Q: What is the target?

A: It is a TRASH domain-containing protein, or possibly one domain of it, from an unclassified member of Candidatus Omnitrophota. The binder is a nanobody.

Q: The target sequence is: MSHEGHGKASQEKSAAIDAGNKICPVTGEEIDEVAKATYEYEGKIYNFCCAGCIDEFKKEPQKYIDKVIQELESAKDAT

The starting nanobody is: QVQLVESGGGSVQAGGSLRLSCAASGNIRSLNVRGWFRQAPGKEREGVAALNSFIGKTYYADSVKGRFTVSLDNAKNTVYLQMNSLKPEDTALYYCAAGRAFRGGLGGFSSSKVYWGQGTQVTVSA

Where is the site?

A: It spans the target's loop from Lys22 to Asp32 and a helical stretch from Lys67 to Asp77, with the residues just beyond. Numbering is sequential along each chain, not by an antibody scheme. All structures and outcomes here are computed predictions, not measurements. Each design is compared with the best so far, called the template.

Q: What does F54K do to the starting nanobody?

A: The binder's Phe54, in CDR2, rests against the target's Ile23, Pro25, Gly28 and Lys67, and its backbone hydrogen-bonds to Lys67. The design ranks worse, and no reliable binding position emerges. A charged lysine probably suits this largely nonpolar patch poorly.

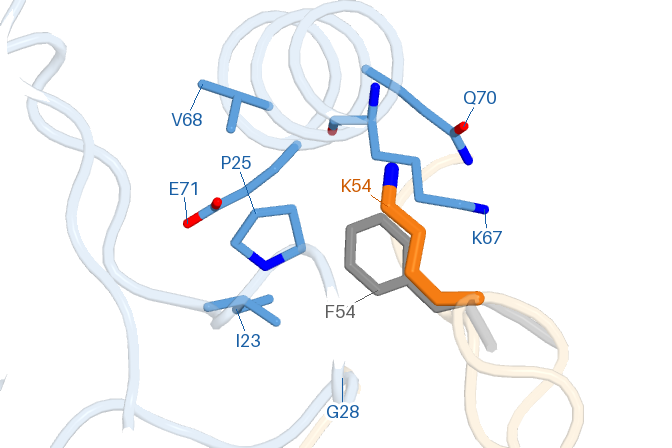
F54K laid onto the template's pose near the target's Ile23, Pro25 and Lys67, with the old side chain gray, the new one orange and target residues blue. Throughout, dashed lines are the polar contacts of just the one model drawn; a bond that most other predictions lack is treated as absent in the text.

Q: What about F102M?

A: Phe102, in CDR3, only grazes the target's Gly28, Glu29 and Glu30. The modelled interaction gets stronger, and this design becomes the template. Met102 forms a backbone-to-backbone hydrogen bond with Glu30, and the binder's Gly104 gains a backbone hydrogen bond to Glu29. A flexible side chain may let CDR3 settle closer to the target loop.

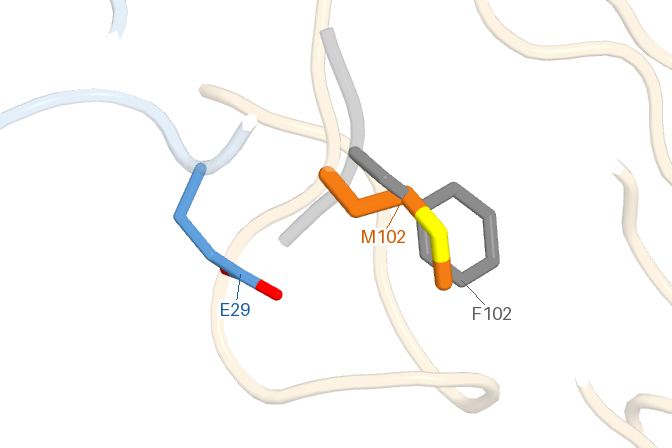
F102M beside the target's Glu29.

Q: How does I55F fare?

A: Ile55, in CDR2, lies against the target's Thr27 and Gly28. This design ranks far worse and cannot be placed on the target with confidence. Both side chains are hydrophobic, so shape may matter here.

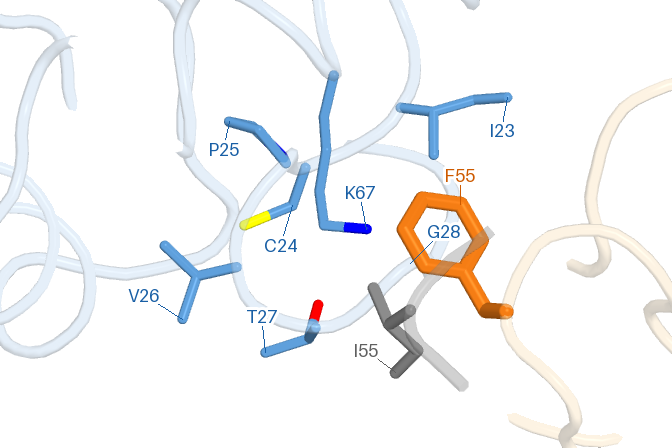
I55F near the target's Val26, Thr27 and Gly28.

Q: And F54D together with M102H?

A: In this template Phe54 also reaches the target's Gln70 and Glu71, while Met102 has its backbone bond to Glu30. The modelled interaction gets much weaker, leaving no dependable pose. Aspartate puts a charge on a nonpolar patch, but its effect cannot be separated from the histidine's.

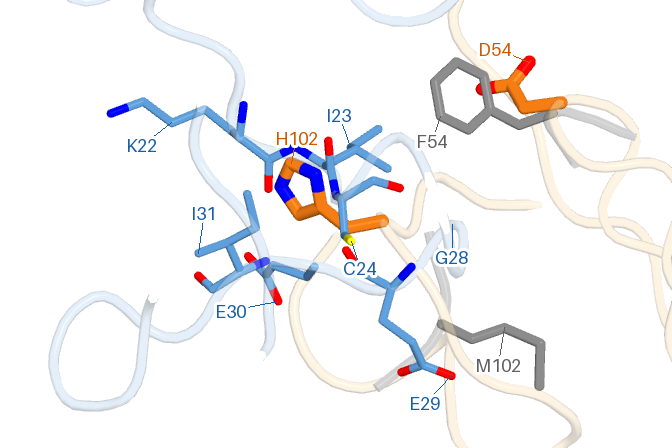
The F54D and M102H variant laid onto the template's pose, with the target's Ile23, Gly28, Glu29 and Glu30.

Q: What happens with M102E?

A: Met102 meets the target's Glu30 backbone to backbone. With glutamate the design ranks far worse, and its placement is uncertain. A charged side chain may disturb how this part of CDR3 lies along the target.

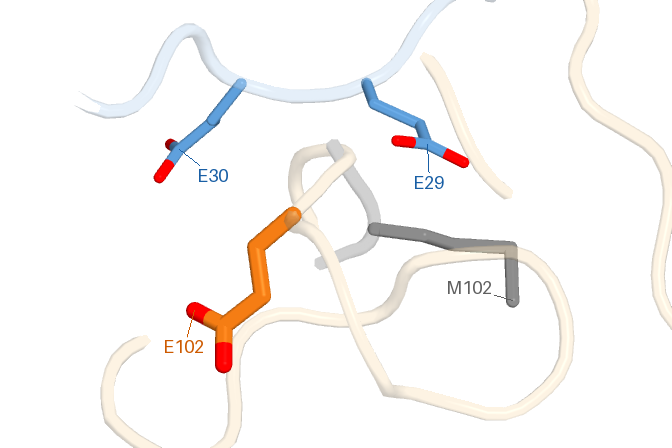
M102E beside the target's Glu29 and Glu30.

Q: What comes of pairing R29Q with R103Y?

A: Here the binder's Arg29, in CDR1, just brushes the target's Ser74 and Asp77, and Arg103, in CDR3, forms a salt bridge with Glu30. The pair ranks far worse, with no convincing arrangement of the complex. Removing positive charges from beside acidic residues is a plausible cause, though neither substitution is isolated.

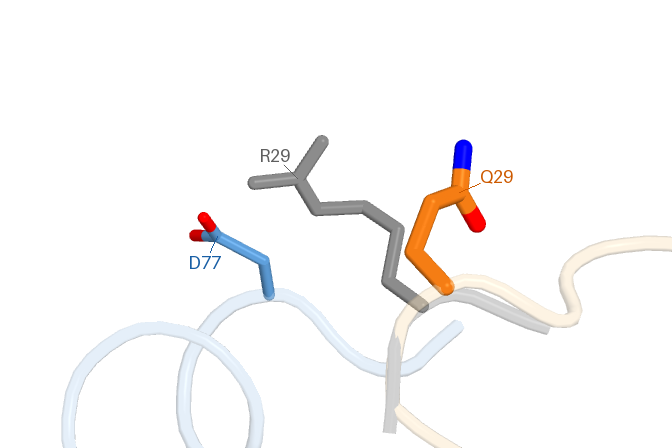
R29Q near the target's Asp77.

Q: What does I55Q do?

A: It replaces the isoleucine that covers the target's Thr27 and Gly28. The modelled interaction becomes much weaker, and no trustworthy pose remains. Since phenylalanine also fares badly, the spot seems to favor a compact, nonpolar side chain.

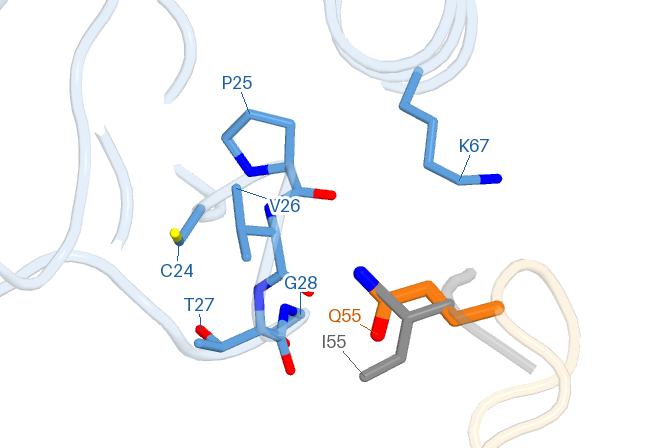
I55Q laid onto the template's pose near the target's Val26, Thr27 and Gly28.

Q: How about F54V?

A: Phe54 bridges the target's loop, around Ile23 and Pro25, and its helix, at Lys67, Gln70 and Glu71. Valine ranks far worse, and the binder's position is unresolved. Hydrophobicity alone appears insufficient, as valine is probably too short to span both surfaces.

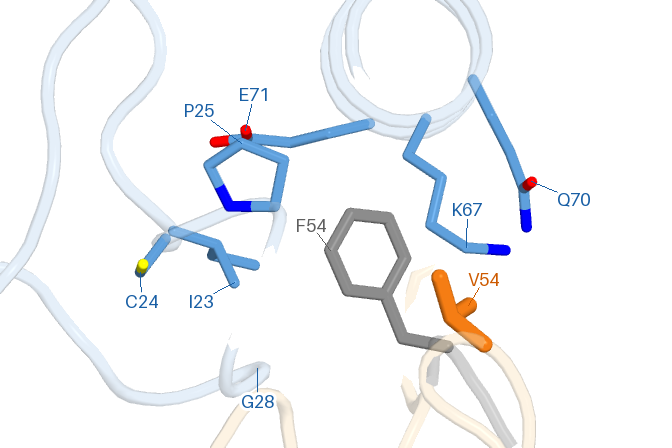
F54V laid onto the template's pose among the target's Ile23, Pro25, Lys67 and Glu71.

Q: What if F54K is combined with S110I?

A: Phe54 makes that same bridge, and Ser110, in CDR3, sits against the target's Glu30. The combination ranks far worse and yields no reliable complex. F54K already does harm alone, so this says little about Ile110.

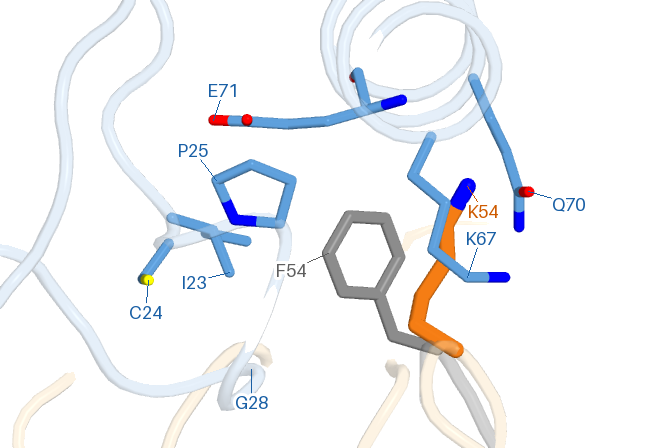
F54K from the paired design, laid onto the template's pose near the target's Ile23, Pro25 and Lys67.

Q: What is the result of M102R?

A: Met102 is hydrogen-bonded through its backbone to the target's Glu30. The modelled interaction is much weaker with arginine, and the pose is in doubt. A positive charge might seem to suit the nearby glutamates, but both charges fare badly here, suggesting a preference for an uncharged side chain.

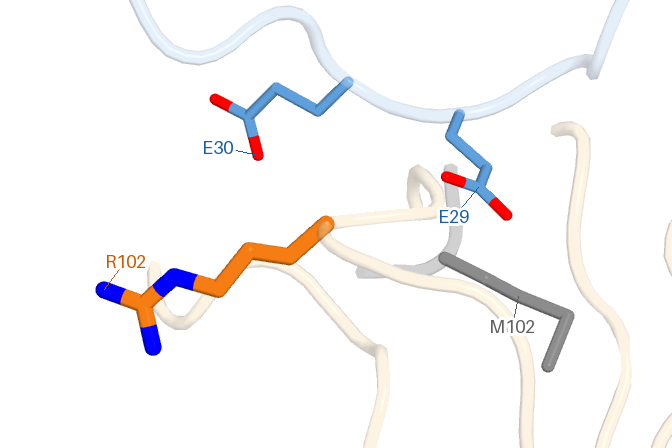
M102R beside the target's Glu29 and Glu30.

Q: What about N27I with F109W?

A: Asn27, in CDR1, touches the target's Ala78 in this template, while Phe109, in CDR3, has no lasting contact with the target. The design ranks far better and becomes the template. Neither new side chain touches the target consistently, but the binder's Ile28 now rests on Ala78, and Arg29 hydrogen-bonds to the backbone of Glu73. The benefit may come indirectly through loop shape, and it cannot be assigned to either substitution.

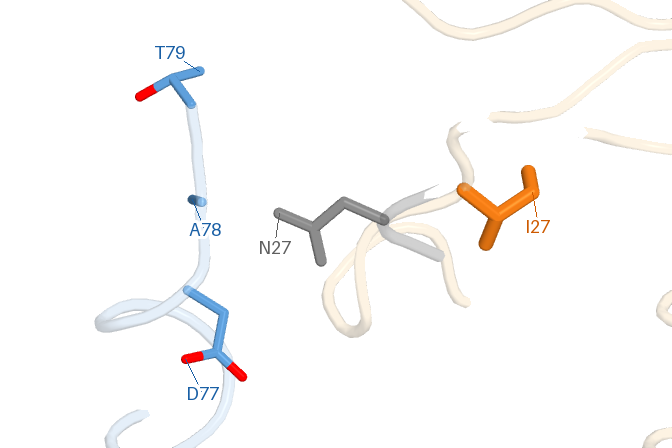
N27I near the target's Asp77, Ala78 and Thr79.

Q: How does G105I turn out?

A: Gly105, in CDR3, lightly touches the target's Glu29. The modelled interaction gets much weaker. Ile105 finds no steady partner, and the Gly104 bond to Glu29 disappears, as do the contacts of Ser110 with Glu30 and Ile28 with Ala78. Glycine may allow a backbone turn that isoleucine resists.

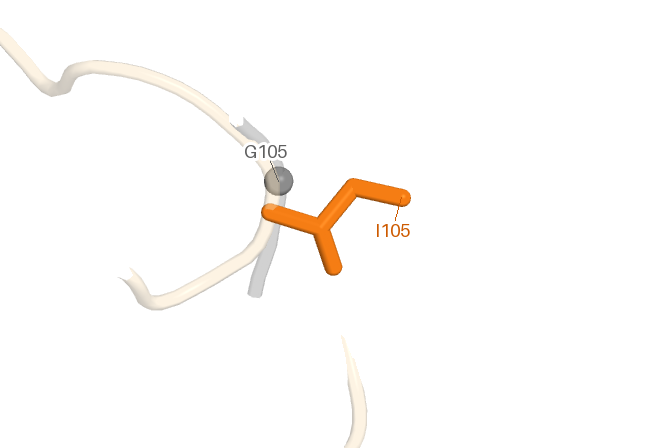
G105I, with no target residue close enough to be drawn.

Q: And N32F?

A: The binder's Asn32, in CDR1, makes only marginal contact with the target's Ile23. The modelled interaction gets stronger, making this the new template. Phe32 lies against Ile23, Gln70 and Glu71, probably filling space between the target's loop and helix. The binder's Ile27 also gains contact with Asp77, although Ile28 leaves Ala78 and Arg29 leaves Ser74.

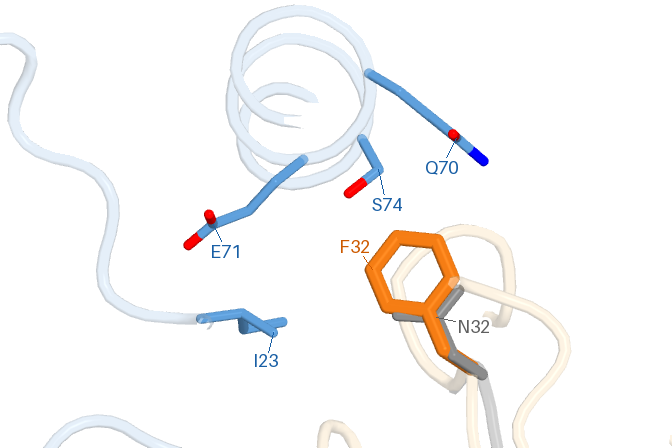
N32F among the target's Ile23, Gln70, Glu71 and Ser74.

Q: What do R29A and S112N do together?

A: Arg29 now forms a salt bridge with the target's Asp77 and a hydrogen bond to the backbone of Glu73. Ser112, in CDR3, skims Glu30. The design ranks worse. Ala29 touches Ser74 instead, Asn112 still only skims Glu30, and Ile27 loses Asp77 as Ile28 regains Ala78. Losing arginine's polar bonds is the likelier cause, but the pair does not establish that.

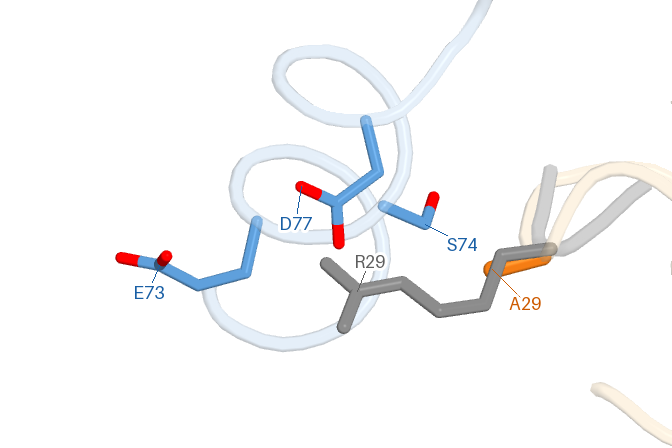
R29A near the target's Glu73, Ser74 and Asp77.

Q: How does F32L compare?

A: The binder's Phe32 covers the target's Ile23, Gln70 and Glu71. The modelled interaction weakens. Leu32 makes only faint contact with Ile23 and Ser74, so, like asparagine, it seems too small to do the ring's job.

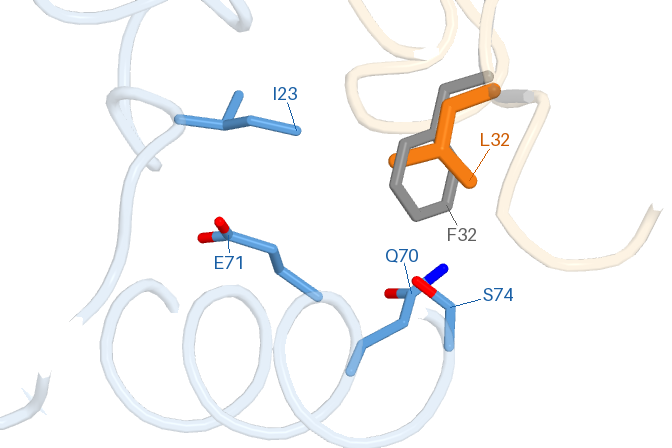
F32L among the target's Ile23, Gln70, Glu71 and Ser74.

Q: What about I55G with M102F?

A: Ile55 sits on the target's Thr27 and Gly28, and Met102 holds its backbone bond to Glu30. Together the substitutions rank far worse. Gly55 hardly reaches Val26 and Thr27, while Phe102 keeps the backbone bond. The binder's Arg103 and Ser111 lose backbone bonds to Glu29 and Glu30, respectively, and Ser110 leaves Glu30. New contacts from Arg29 to Ser74, Asn52 to Gly28 and Arg100 to Glu71 evidently do not compensate. Either substitution could contribute.

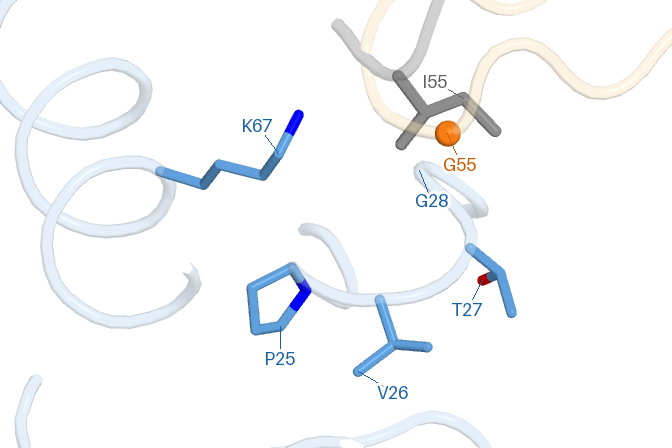
I55G near the target's Val26, Thr27 and Gly28.

Q: What happens with A101N?

A: Ala101, in CDR3, nestles against the target's Ile23 and Glu30. The modelled interaction becomes far weaker. Asn101 keeps only Glu30, the binder's Arg103 and Gly104 lose their backbone bonds to Glu29, and Ser110 leaves Glu30, though Arg29 gains Ser74. A larger, polar side chain probably pushes CDR3 out of place.

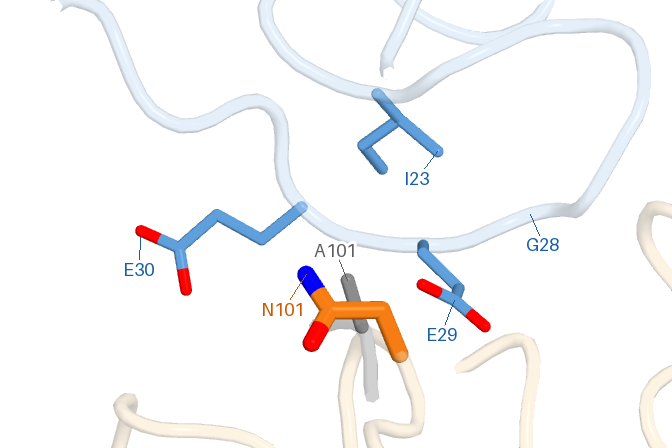
A101N near the target's Ile23, Gly28, Glu29 and Glu30.

Q: What does F54G do?

A: It removes the ring that contacts the target's Ile23, Pro25, Gly28, Lys67, Gln70 and Glu71. The design ranks far worse, without a credible pose. Glycine could in principle keep the backbone bond to Lys67, so the side chain's broad contact is probably what matters.

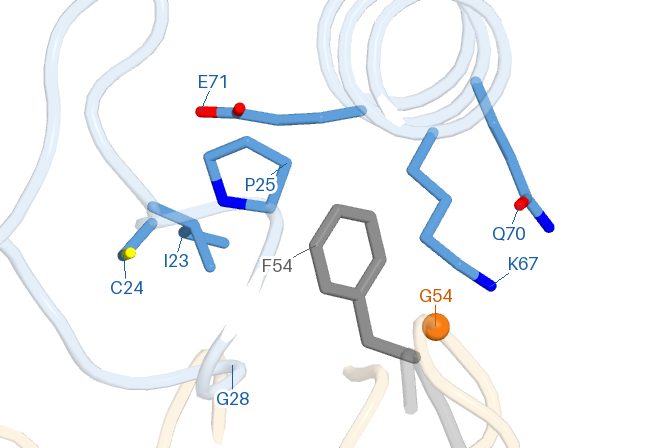
F54G among the target's Ile23, Pro25, Lys67 and Glu71.

Q: And S30T?

A: The binder's Ser30, in CDR1, rests against the target's Ser74. Threonine ranks worse. It still touches Ser74, but Ile27 loses contact with Asp77. The added methyl group may nudge CDR1, though the contacts explain little.

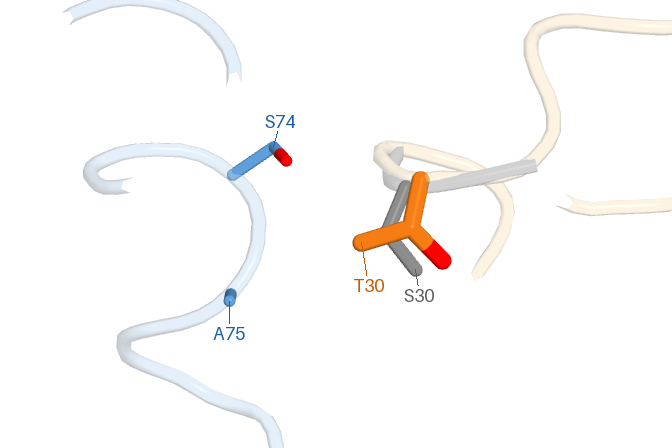
S30T beside the target's Ser74 and Ala75.

Q: Which design is best overall?

A: It is the template reached with N32F, which also carries F102M, N27I and F109W. It ranks far better than the start, and its predicted interface is moderately confident. Whether it really binds is unknown.

Its sequence is: QVQLVESGGGSVQAGGSLRLSCAASGIIRSLFVRGWFRQAPGKEREGVAALNSFIGKTYYADSVKGRFTVSLDNAKNTVYLQMNSLKPEDTALYYCAAGRAMRGGLGGWSSSKVYWGQGTQVTVSA

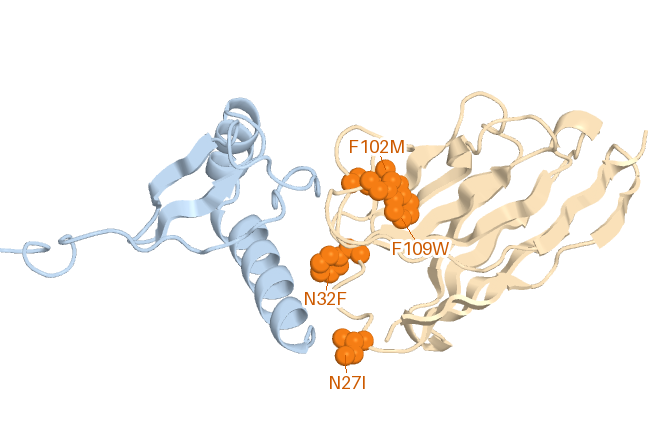
The whole final complex, with the target pale blue, the binder pale orange and the side chains that differ from the start as orange spheres.

Q: What does this target want from a binder?

A: The predictions favor aromatic rings at binder positions 32 and 54, spanning the target's Ile23 and the helix around Gln70 and Glu71, with a compact hydrophobic Ile55 over Thr27 and Gly28.

They also favor a CDR3 whose backbone hydrogen-bonds to the target's Glu29 and Glu30, with small Ala101, flexible and uncharged Met102, and Gly105. Arg103 and Arg29 supply salt bridges to Glu30 and Asp77, though each is only replaced alongside another substitution. Ile27 and Trp109 are likewise supported only as a pair.

The changes to avoid, by these predictions, are smaller side chains at binder positions 32 and 54, charge at 54 or 102, an aromatic or polar residue at 55, and added bulk at 30, 101 or 105.